The site on 8-oxo-dGTP diphosphatase poses a problem of polar recognition. It combines a strand with exposed backbone, an asparagine-rich loop and the end of a helix, with charged side chains scattered among them. A binder must replace the water around these groups with well-placed partners of its own. All structures and binding outcomes here come from computation, and none is an experimental measurement.

Target sequence: MKVVAAILVYKEKILAFKRPFSSSNKHLSSKYEFPGGKIKNNELAIHAIRRELNEELEIDIENFKKYYETTFNYPEFKVDLTFYVSKIENLNFNLNAHTEYKLMTIKNLKNLDWLEADYEIIKHLEENGIDEYLS

Starting nanobody: QVQLVESGGGLVQPGGSLRLSCAASGSSFRVNSMGWYRQAPGEQRESVASMLRGGKTKYADSVKGRFTISRDNAKNTVALQMNSLKPEDTAVYYCHANFGGEEQMIKYWGQGTQVTVSS

Predicted structure:
């Protein structure tokens, strides 16, 4: 499974998005994540992240930089994750897939209850920063 | 405390029109996005129409050309003009809005208003 996600940066802080409550998917319920989703058949990764942000936040972002790629192993399948970075200039967007967001400094990201698959990217952000990707 | 109050629902024949309205109150924060979701019996809630503070709109494919969203940012109100209504538009319609400051934004929901399209 191939997944894309976006690290959105506003005024040098990172947006973290909270998933809705789910009684059927407790491992996902009310956890924090970066917005994104599965790449569709015959879809380029950059098109997938643009589509997912339009669907989930109702914004159109053209400028993404590839930041980090990794693989996460669930018991029954693997997820290949590609993280993109984009700097945004305003917070004028909708929350179609999430119940809230928080703006976080990198040092405080670890204080949120992240999806298990996302702890690797949080550690990567802490160790490497993101400034080179904000030009 | 934030409250969203919907009005304008009701029973209408196919081909008819209704106008839903929603007012947001109880917060000193600016409202970023406002819009409408609907939920038919036994279905998941789905987005119908939304508008960002800057005026950008998004509509579900099933309502494009029939529904028009508008808002008054000064009064924190949003309206949905629903024309050419079909039986499949029957649902509870929920107003929603994003409230908060720059550090945190939370989505709030209204109580819902019933729209029934039946001959």
């Amino acid at each position: 499974m191939k997944v894309v996600a976006a690290i959105l940066v506003y005024k040098e802080k990172i947006l973290a998005f909270k998933r809705p409550f789910s009684s059927s998917n407790k491992h996902l319920s009310s956890k924090y994540e970066f917005p994104g989703g599965k790449i569709k058949n015959n879809e380029l990764a950059i098109h997938a992240i643009r589509r997912e942000l339009n669907e989930e936040l109702e914004i159109d972002i053209e400028n993404f930089k590839k930041y980090y790629e990794t693989t996460f192993n669930y018991p029954e399948f693997k997820v290949d994750l590609t993280f993109y970075v984009s700097k945004i200039e305003n917070l004028n967007f909708n929350l179609n897939a999430h119940t809230e967001y928080k703006l976080m400094t990198i040092k405080n990201l670890k204080n949120l209850d992240w999806l298990e698959a996302d702890y690797e990217i949080i550690k990567h952000l802490e160790e490497n920063g993101i400034d080179e990707y904000l030009s | 405390q934030v409250q969203l109050v919907e009005s304008g629902g009701g029973l209408v024949q196919p081909g008819g029109s209704l106008r839903l309205s929603c007012a947001a109150s109880g917060s000193s924060f600016r409202v970023n996005s406002m819009g409408w979701y609907r939920q038919a019996p036994g279905e998941q809630r789905e987005s119908v129409a939304s508008m960002l503070r800057g005026g950008k709109t998004k509509y579900a494919d099933s309502v494009k050309g029939r529904f028009t969203i508008s808002r008054d940012n000064a009064k924190n109100t949003v309206a949905l003009q629903m024309n050419s209504l079909k039986p499949e538009d029957t649902a509870v319609y929920y107003c929603h809005a994003n409230f908060g400051g720059e550090e945190q934004m939370i989505k709030y929901w209204g109580q819902g208003t019933q729209v029934t399209v039946s001959s």

Numbering runs sequentially along each chain, not by an antibody scheme. The binder's CDR3 pairs with the target strand from Thr99 to Leu103, CDR1 and CDR2 meet the target loop around Asn94, and CDR2 also reaches the helix. Each trial applies swaps to the parent, the best design so far, and is compared with it.

## Trial 1: positions 53 and 104

Swapping Arg53 to Ser and Gln104 to Ile gives a variant predicted to bind worse. In the parent, the backbone of Arg53 hydrogen-bonds to target Asn92, while Gln104 hydrogen-bonds to target Glu100 and rests against Lys102. Isoleucine cannot make that side-chain bond, but the variant has no reliable pose and neither swap can be singled out.

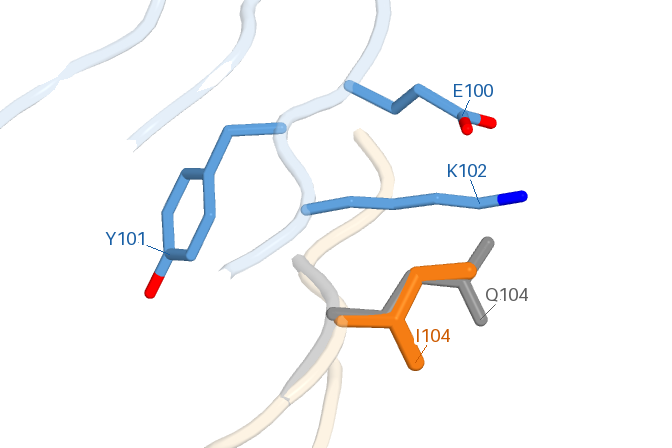
Gln104 to Ile beside target Glu100, Tyr101 and Lys102, with the old side chain gray, the new one orange and target residues blue. These views use one predicted model apiece and draw its polar contacts as dashes; only those that persist from model to model count as bonds in the text.

## Trial 2: positions 50 and 104

With Ser50 to Arg and Gln104 to Trp, the design is predicted to bind far worse. The parent's Ser50 hydrogen-bonds to target Glu58. Arginine would complement that charge, yet both swaps add considerable bulk where smaller polar groups already have partners. Crowding is plausible, though the placement is too uncertain to show it.

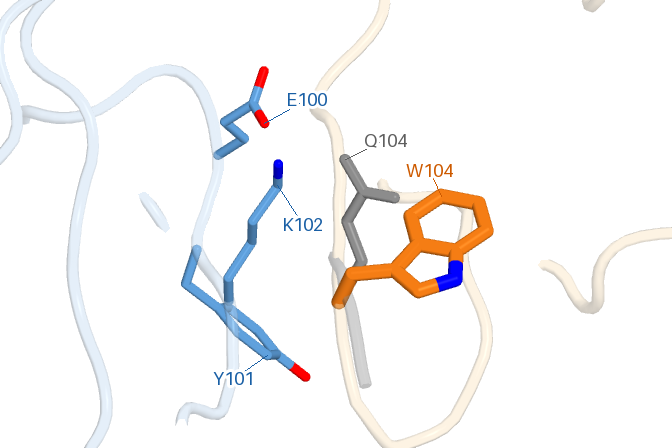
Gln104 to Trp with target Glu100, Tyr101 and Lys102.

## Trial 3: positions 33 and 53

Ser33 to Lys and Arg53 to Lys together are predicted to bind much worse, with no dependable pose. Ser33 lies against target Asn94 and hydrogen-bonds to it, so a long, charged replacement may not fit. The swap at 53 keeps its charge and looks milder, but is not tested alone.

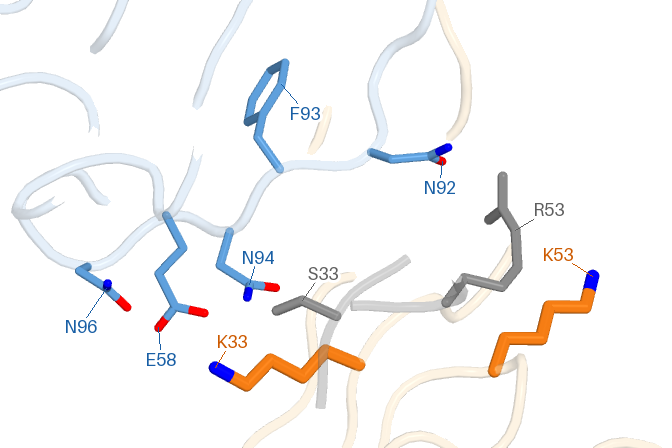
Ser33 to Lys and Arg53 to Lys near target Asn92, Phe93 and Asn94.

## Trial 4: positions 33 and 107

Ser33 to Gln, paired with Lys107 to His, is also predicted to bind far worse. The parent's Lys107 lies along target Leu95, hydrogen-bonds to its backbone and pairs backbone to backbone with Thr99. Histidine lacks that reach, and glutamine again enlarges position 33. With the binding mode unresolved, either could be responsible.

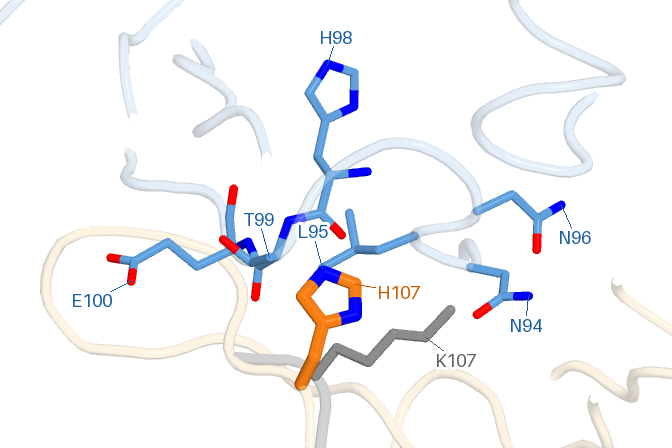
Lys107 to His, overlaid on the parent's pose, near target Leu95 and Thr99.

## Trial 5: positions 54 and 58

The combination of Gly54 to Asp and Lys58 to Arg is predicted to bind better. Glycine hardly reaches target Asn92, whereas aspartate packs against it and forms a hydrogen bond. Arg58 preserves lysine's hydrogen bonds to the side chain and backbone of target Asn54, and its contact with Glu58. Binder Tyr37 loses its bond to the backbone of target Asn96. The gain may come from the new contact or from arginine's broader hydrogen-bonding group. Both swaps enter the parent.

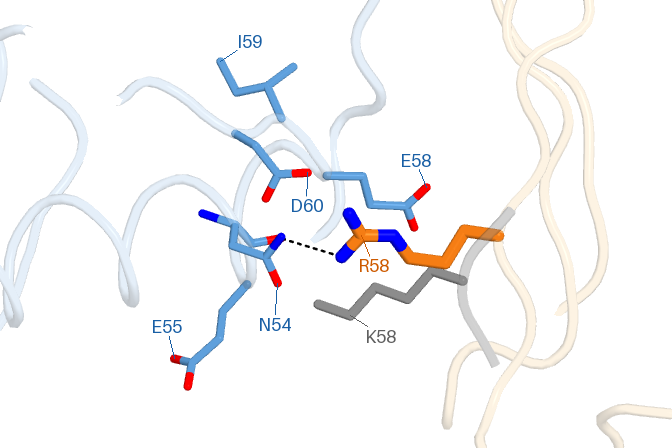
Lys58 to Arg among target Asn54, Glu58 and Asp60.

## Trial 6: position 58

Arg58 to Gly, on its own, yields a design predicted to bind far worse. No credible pose emerges, and glycine has no side chain to bond with target Asn54 or cover Glu58. This suggests that a long, positive residue anchors the binder at the helix end, where backbone carbonyls and nearby acids suit it.

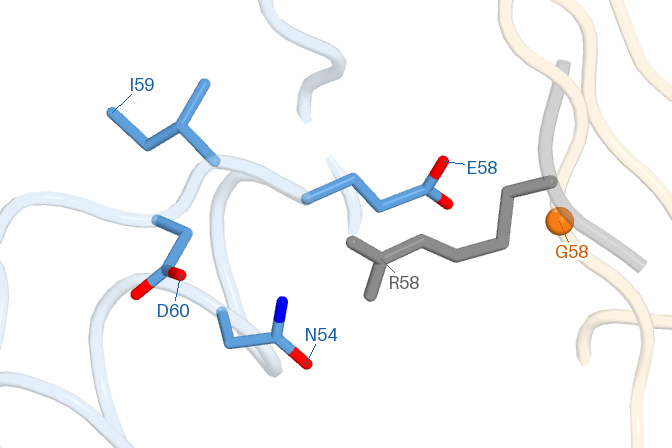
Arg58 to Gly with target Asn54, Glu58, Ile59 and Asp60.

## Trial 7: positions 102 and 103

After Glu102 to Arg and Glu103 to Val, the binder is predicted to bind much worse and cannot be placed with confidence. In the parent, Glu102 forms a salt bridge with target Lys11, hydrogen-bonds to Tyr10 and packs against Tyr10 and Leu91. Glu103 forms a salt bridge with target Lys13. Reversing one charge and removing the other probably spoils the match to this basic patch.

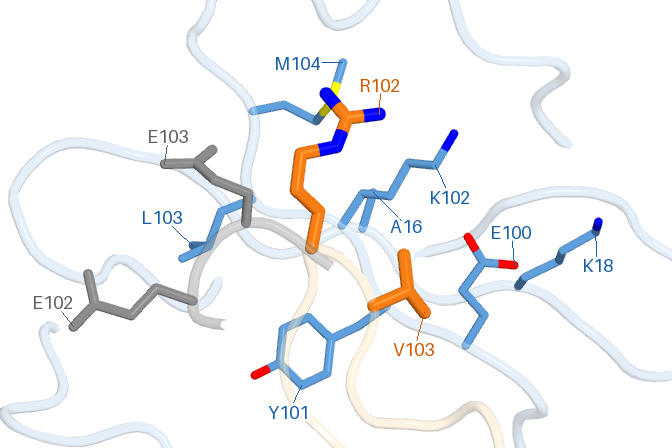
Glu102 to Arg and Glu103 to Val, overlaid on the parent's pose, near target Tyr101, Lys102 and Leu103.

## Trial 8: position 52

The single swap Leu52 to Asp is predicted to bind far worse. Leucine packs across target Asn92, Phe93 and Asn94, and the variant has no trustworthy pose. Aspartate is likely costly to strip of water here, especially near target Glu58. Even a largely polar loop can apparently call for a nonpolar partner.

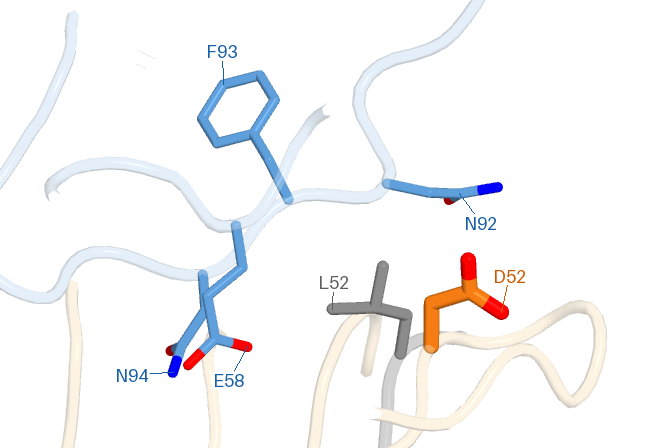
Leu52 to Asp beside target Glu58, Asn92, Phe93 and Asn94.

## Trial 9: positions 54 and 106

With Asp54 to Ile and Ile106 to Thr, the variant is predicted to bind about as well as the parent, which is retained. Ile54 still touches target Asn92 but cannot hydrogen-bond to it, while Thr106 trades packing on target Glu100 for a hydrogen bond. Binder Asn32 and Lys56 gain bonds to the backbone of target Phe93 and Glu58, respectively, while Arg53 and Gln104 lose theirs to target Asn92 and Glu100. The gains and losses seem to cancel.

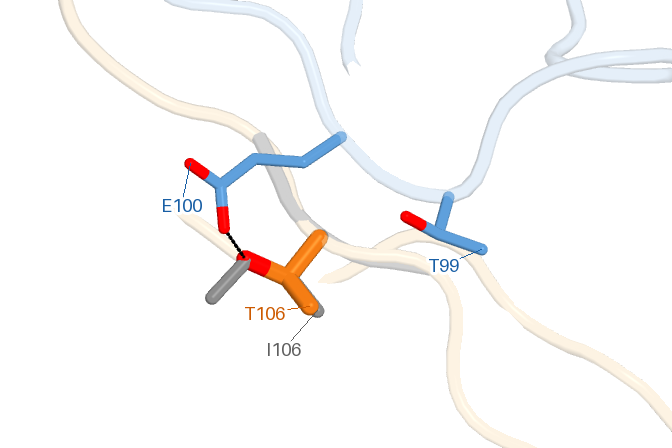
Ile106 to Thr with target Thr99 and Glu100.

## Trial 10: positions 96 and 102

His96 to Leu with Glu102 to Asp is predicted to bind far worse, and its placement is uncertain. His96 only grazes target Asn94 in the parent. Aspartate keeps the charge at 102 but is a carbon shorter, so it may fall short of target Tyr10 and Lys11. The leucine could also contribute.

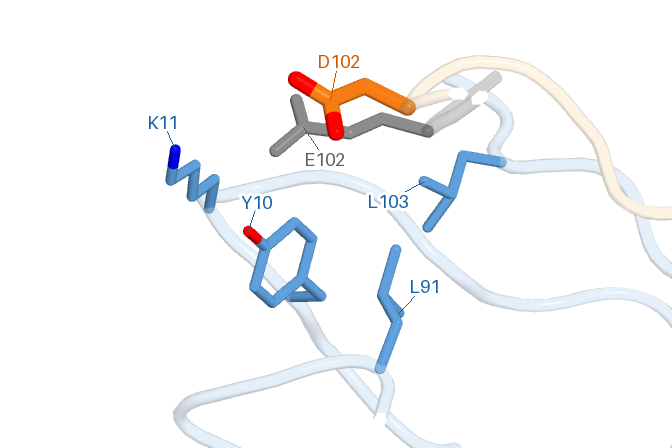
Glu102 to Asp near target Tyr10, Lys11 and Leu91.

## Trial 11: position 105

Changing Met105 to Thr leaves a design predicted to bind much worse, without a convincing pose. Met105 pairs its backbone with target Tyr101 and packs against that residue. Threonine could in principle keep the backbone pairing, so the loss more likely reflects the missing long, nonpolar side chain.

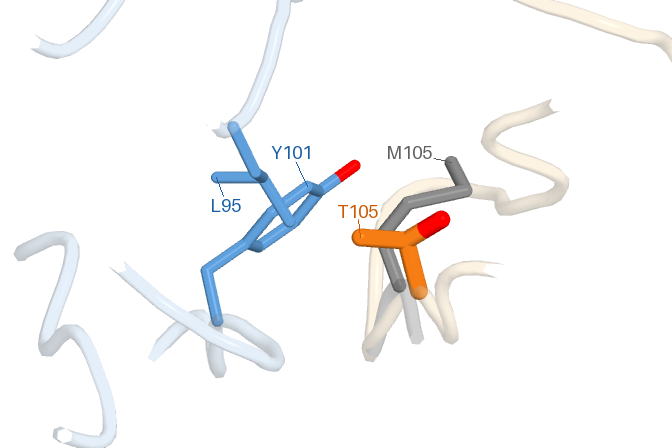
Met105 to Thr with target Leu95 and Tyr101.

## Trial 12: position 106

Ile106 to Val is predicted to bind much like the parent, and is not carried forward. Valine packs on target Glu100 just as isoleucine does. Together with the earlier threonine, this suggests that the position accepts various β-branched residues, which generally suit a strand.

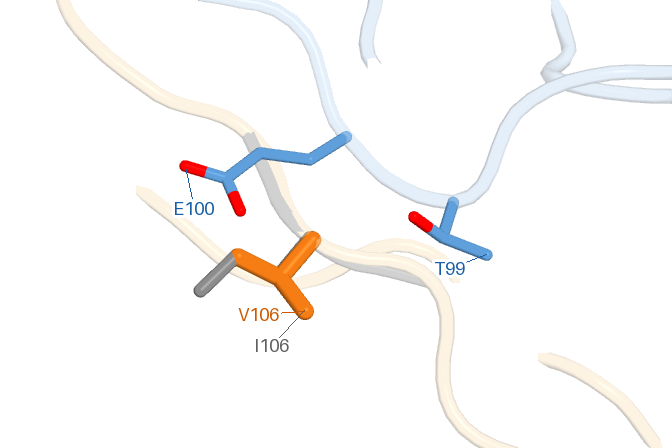
Ile106 to Val beside target Thr99 and Glu100.

## Trial 13: positions 56 and 96

Lys56 to Arg and His96 to Tyr produce a design predicted to bind better. Position 56 exchanges a salt bridge with target Asp60 for a hydrogen bond to the backbone of target Asn92. Tyr96 packs on target Asn94 and hydrogen-bonds to it, where histidine made only glancing contact. Binder Leu52 and Arg53 lose contacts with target Asn92, and binder Asn32 loses a bond to the backbone of target Leu91. Fuller engagement of Asn94 may outweigh these losses, but the swaps are not separated. Both join the parent.

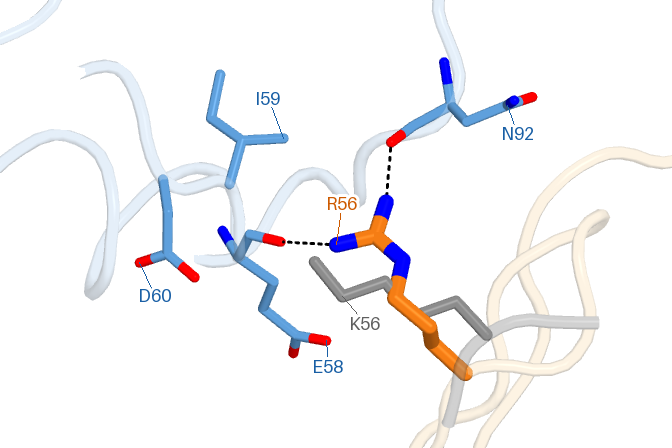
Lys56 to Arg among target Glu58, Asp60 and Asn92.

## Trial 14: positions 58 and 103

Combining Arg58 to Tyr with Glu103 to Tyr gives a variant predicted to bind far worse. Tyr58 packs on target Glu58 and bonds to its backbone, but gives up the bonds to target Asn54. Tyr103 keeps the backbone pairing with target Leu103 and loses the salt bridge to Lys13. Binder Glu102 also slips off target Leu91. The aromatic rings appear to be poor substitutes for these charged groups, taken together.

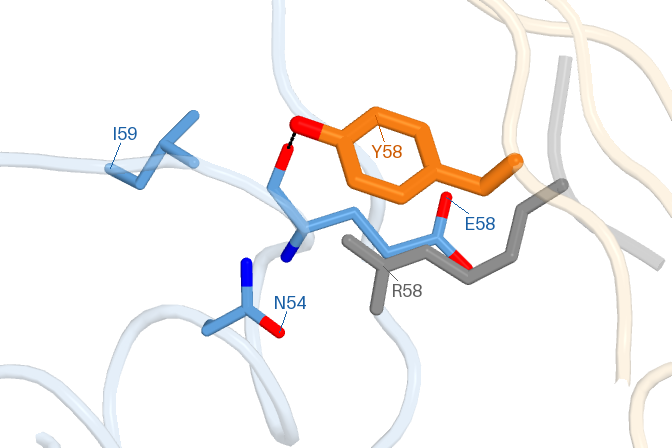
Arg58 to Tyr with target Asn54, Glu58 and Ile59.

## Trial 15: positions 33 and 58

For Ser33 to Ile plus Arg58 to Gln, the design is predicted to bind much worse, and no clear pose is found. Isoleucine may crowd target Asn94. Glutamine can donate hydrogen bonds, but lacks arginine's reach toward target Asn54 and its charge beside Glu58. Either change could explain the result.

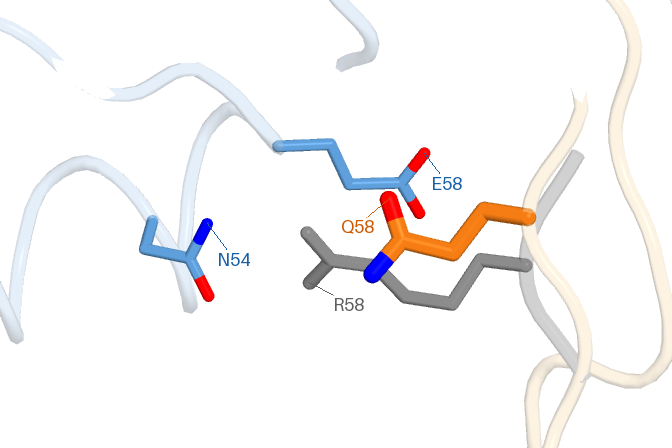
Arg58 to Gln beside target Asn54 and Glu58.

## Trial 16: positions 102 and 103

Swapping Glu102 to Tyr and Glu103 to Asn is predicted to make the design bind far worse. Both replacements can hydrogen-bond, but neither can form the parent's salt bridges with target Lys11 and Lys13. Although the pose is unreliable, the outcome suggests that polarity without negative charge is insufficient here.

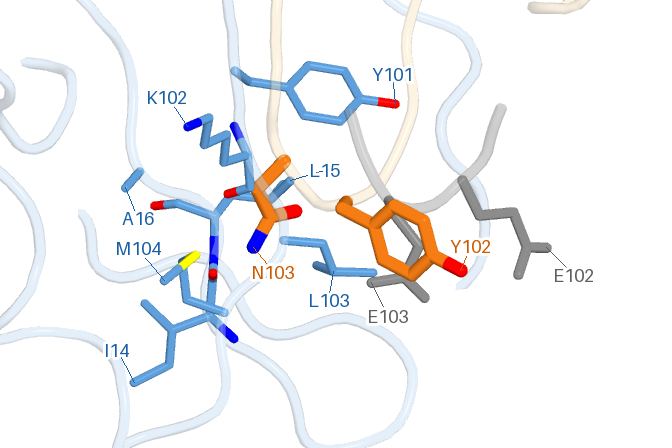
Glu102 to Tyr and Glu103 to Asn, overlaid on the parent's pose, near target Tyr101, Lys102 and Leu103.

## Trial 17: position 33

With Ser33 to Ala alone, the design is predicted to bind better, and the swap is kept. Alanine gives up the hydrogen bond to target Asn94 but still packs against it, and binder Asn32 regains its bond to the backbone of target Leu91. Since binder Tyr96 and Asn98 already bond to Asn94, the hydroxyl may be dispensable. A preference for small size also fits the lysine, glutamine and isoleucine variants, though each carries a second swap.

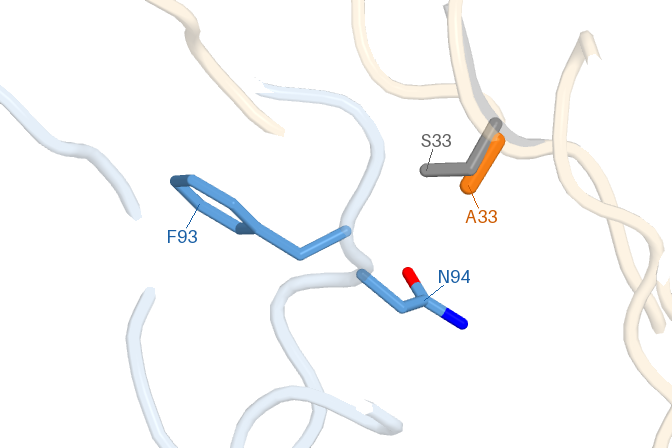
Ser33 to Ala with target Phe93 and Asn94.

## What the target asks of a binder

The best design carries Ala33, Asp54, Arg56, Arg58 and Tyr96. It has a confidently modelled interface and is predicted to bind far better than the starting nanobody.

Final sequence: QVQLVESGGGLVQPGGSLRLSCAASGSSFRVNAMGWYRQAPGEQRESVASMLRDGRTRYADSVKGRFTISRDNAKNTVALQMNSLKPEDTAVYYCYANFGGEEQMIKYWGQGTQVTVSS

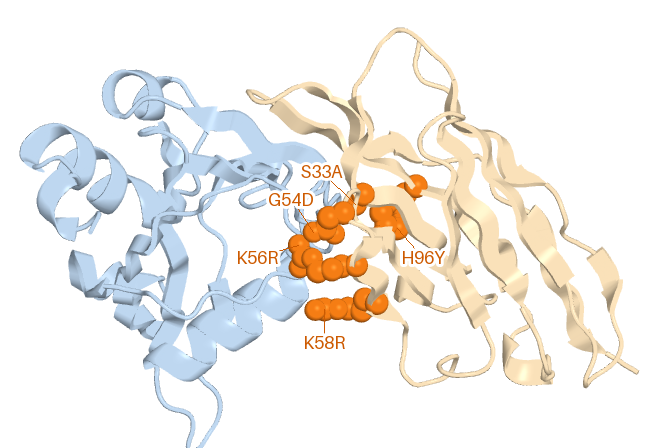
The final complex, with the target pale blue, the binder pale orange and side chains that differ from the start as orange spheres.

Single swaps give the clearest guidance. The predictions favor nonpolar Leu52 against target Phe93 and Asn94, long and positive Arg58 at target Asn54 and Glu58, Met105 on target Tyr101, and small Ala33 against target Asn94.

Combined swaps suggest keeping binder Glu102 and Glu103 opposite target Lys11 and Lys13, and favor Tyr96 together with Arg56 along the target loop. Binder Ser50, Gln104 and Lys107 supply further polar contacts, though none is tested alone, and CDR3 retains its backbone pairing with the target strand. Positions 54 and 106 appear more tolerant.

The predictions argue against bulk at binder position 33, an acid at 52, short or uncharged residues at 58 and threonine at 105, and against shortening or neutralizing the CDR3 glutamates.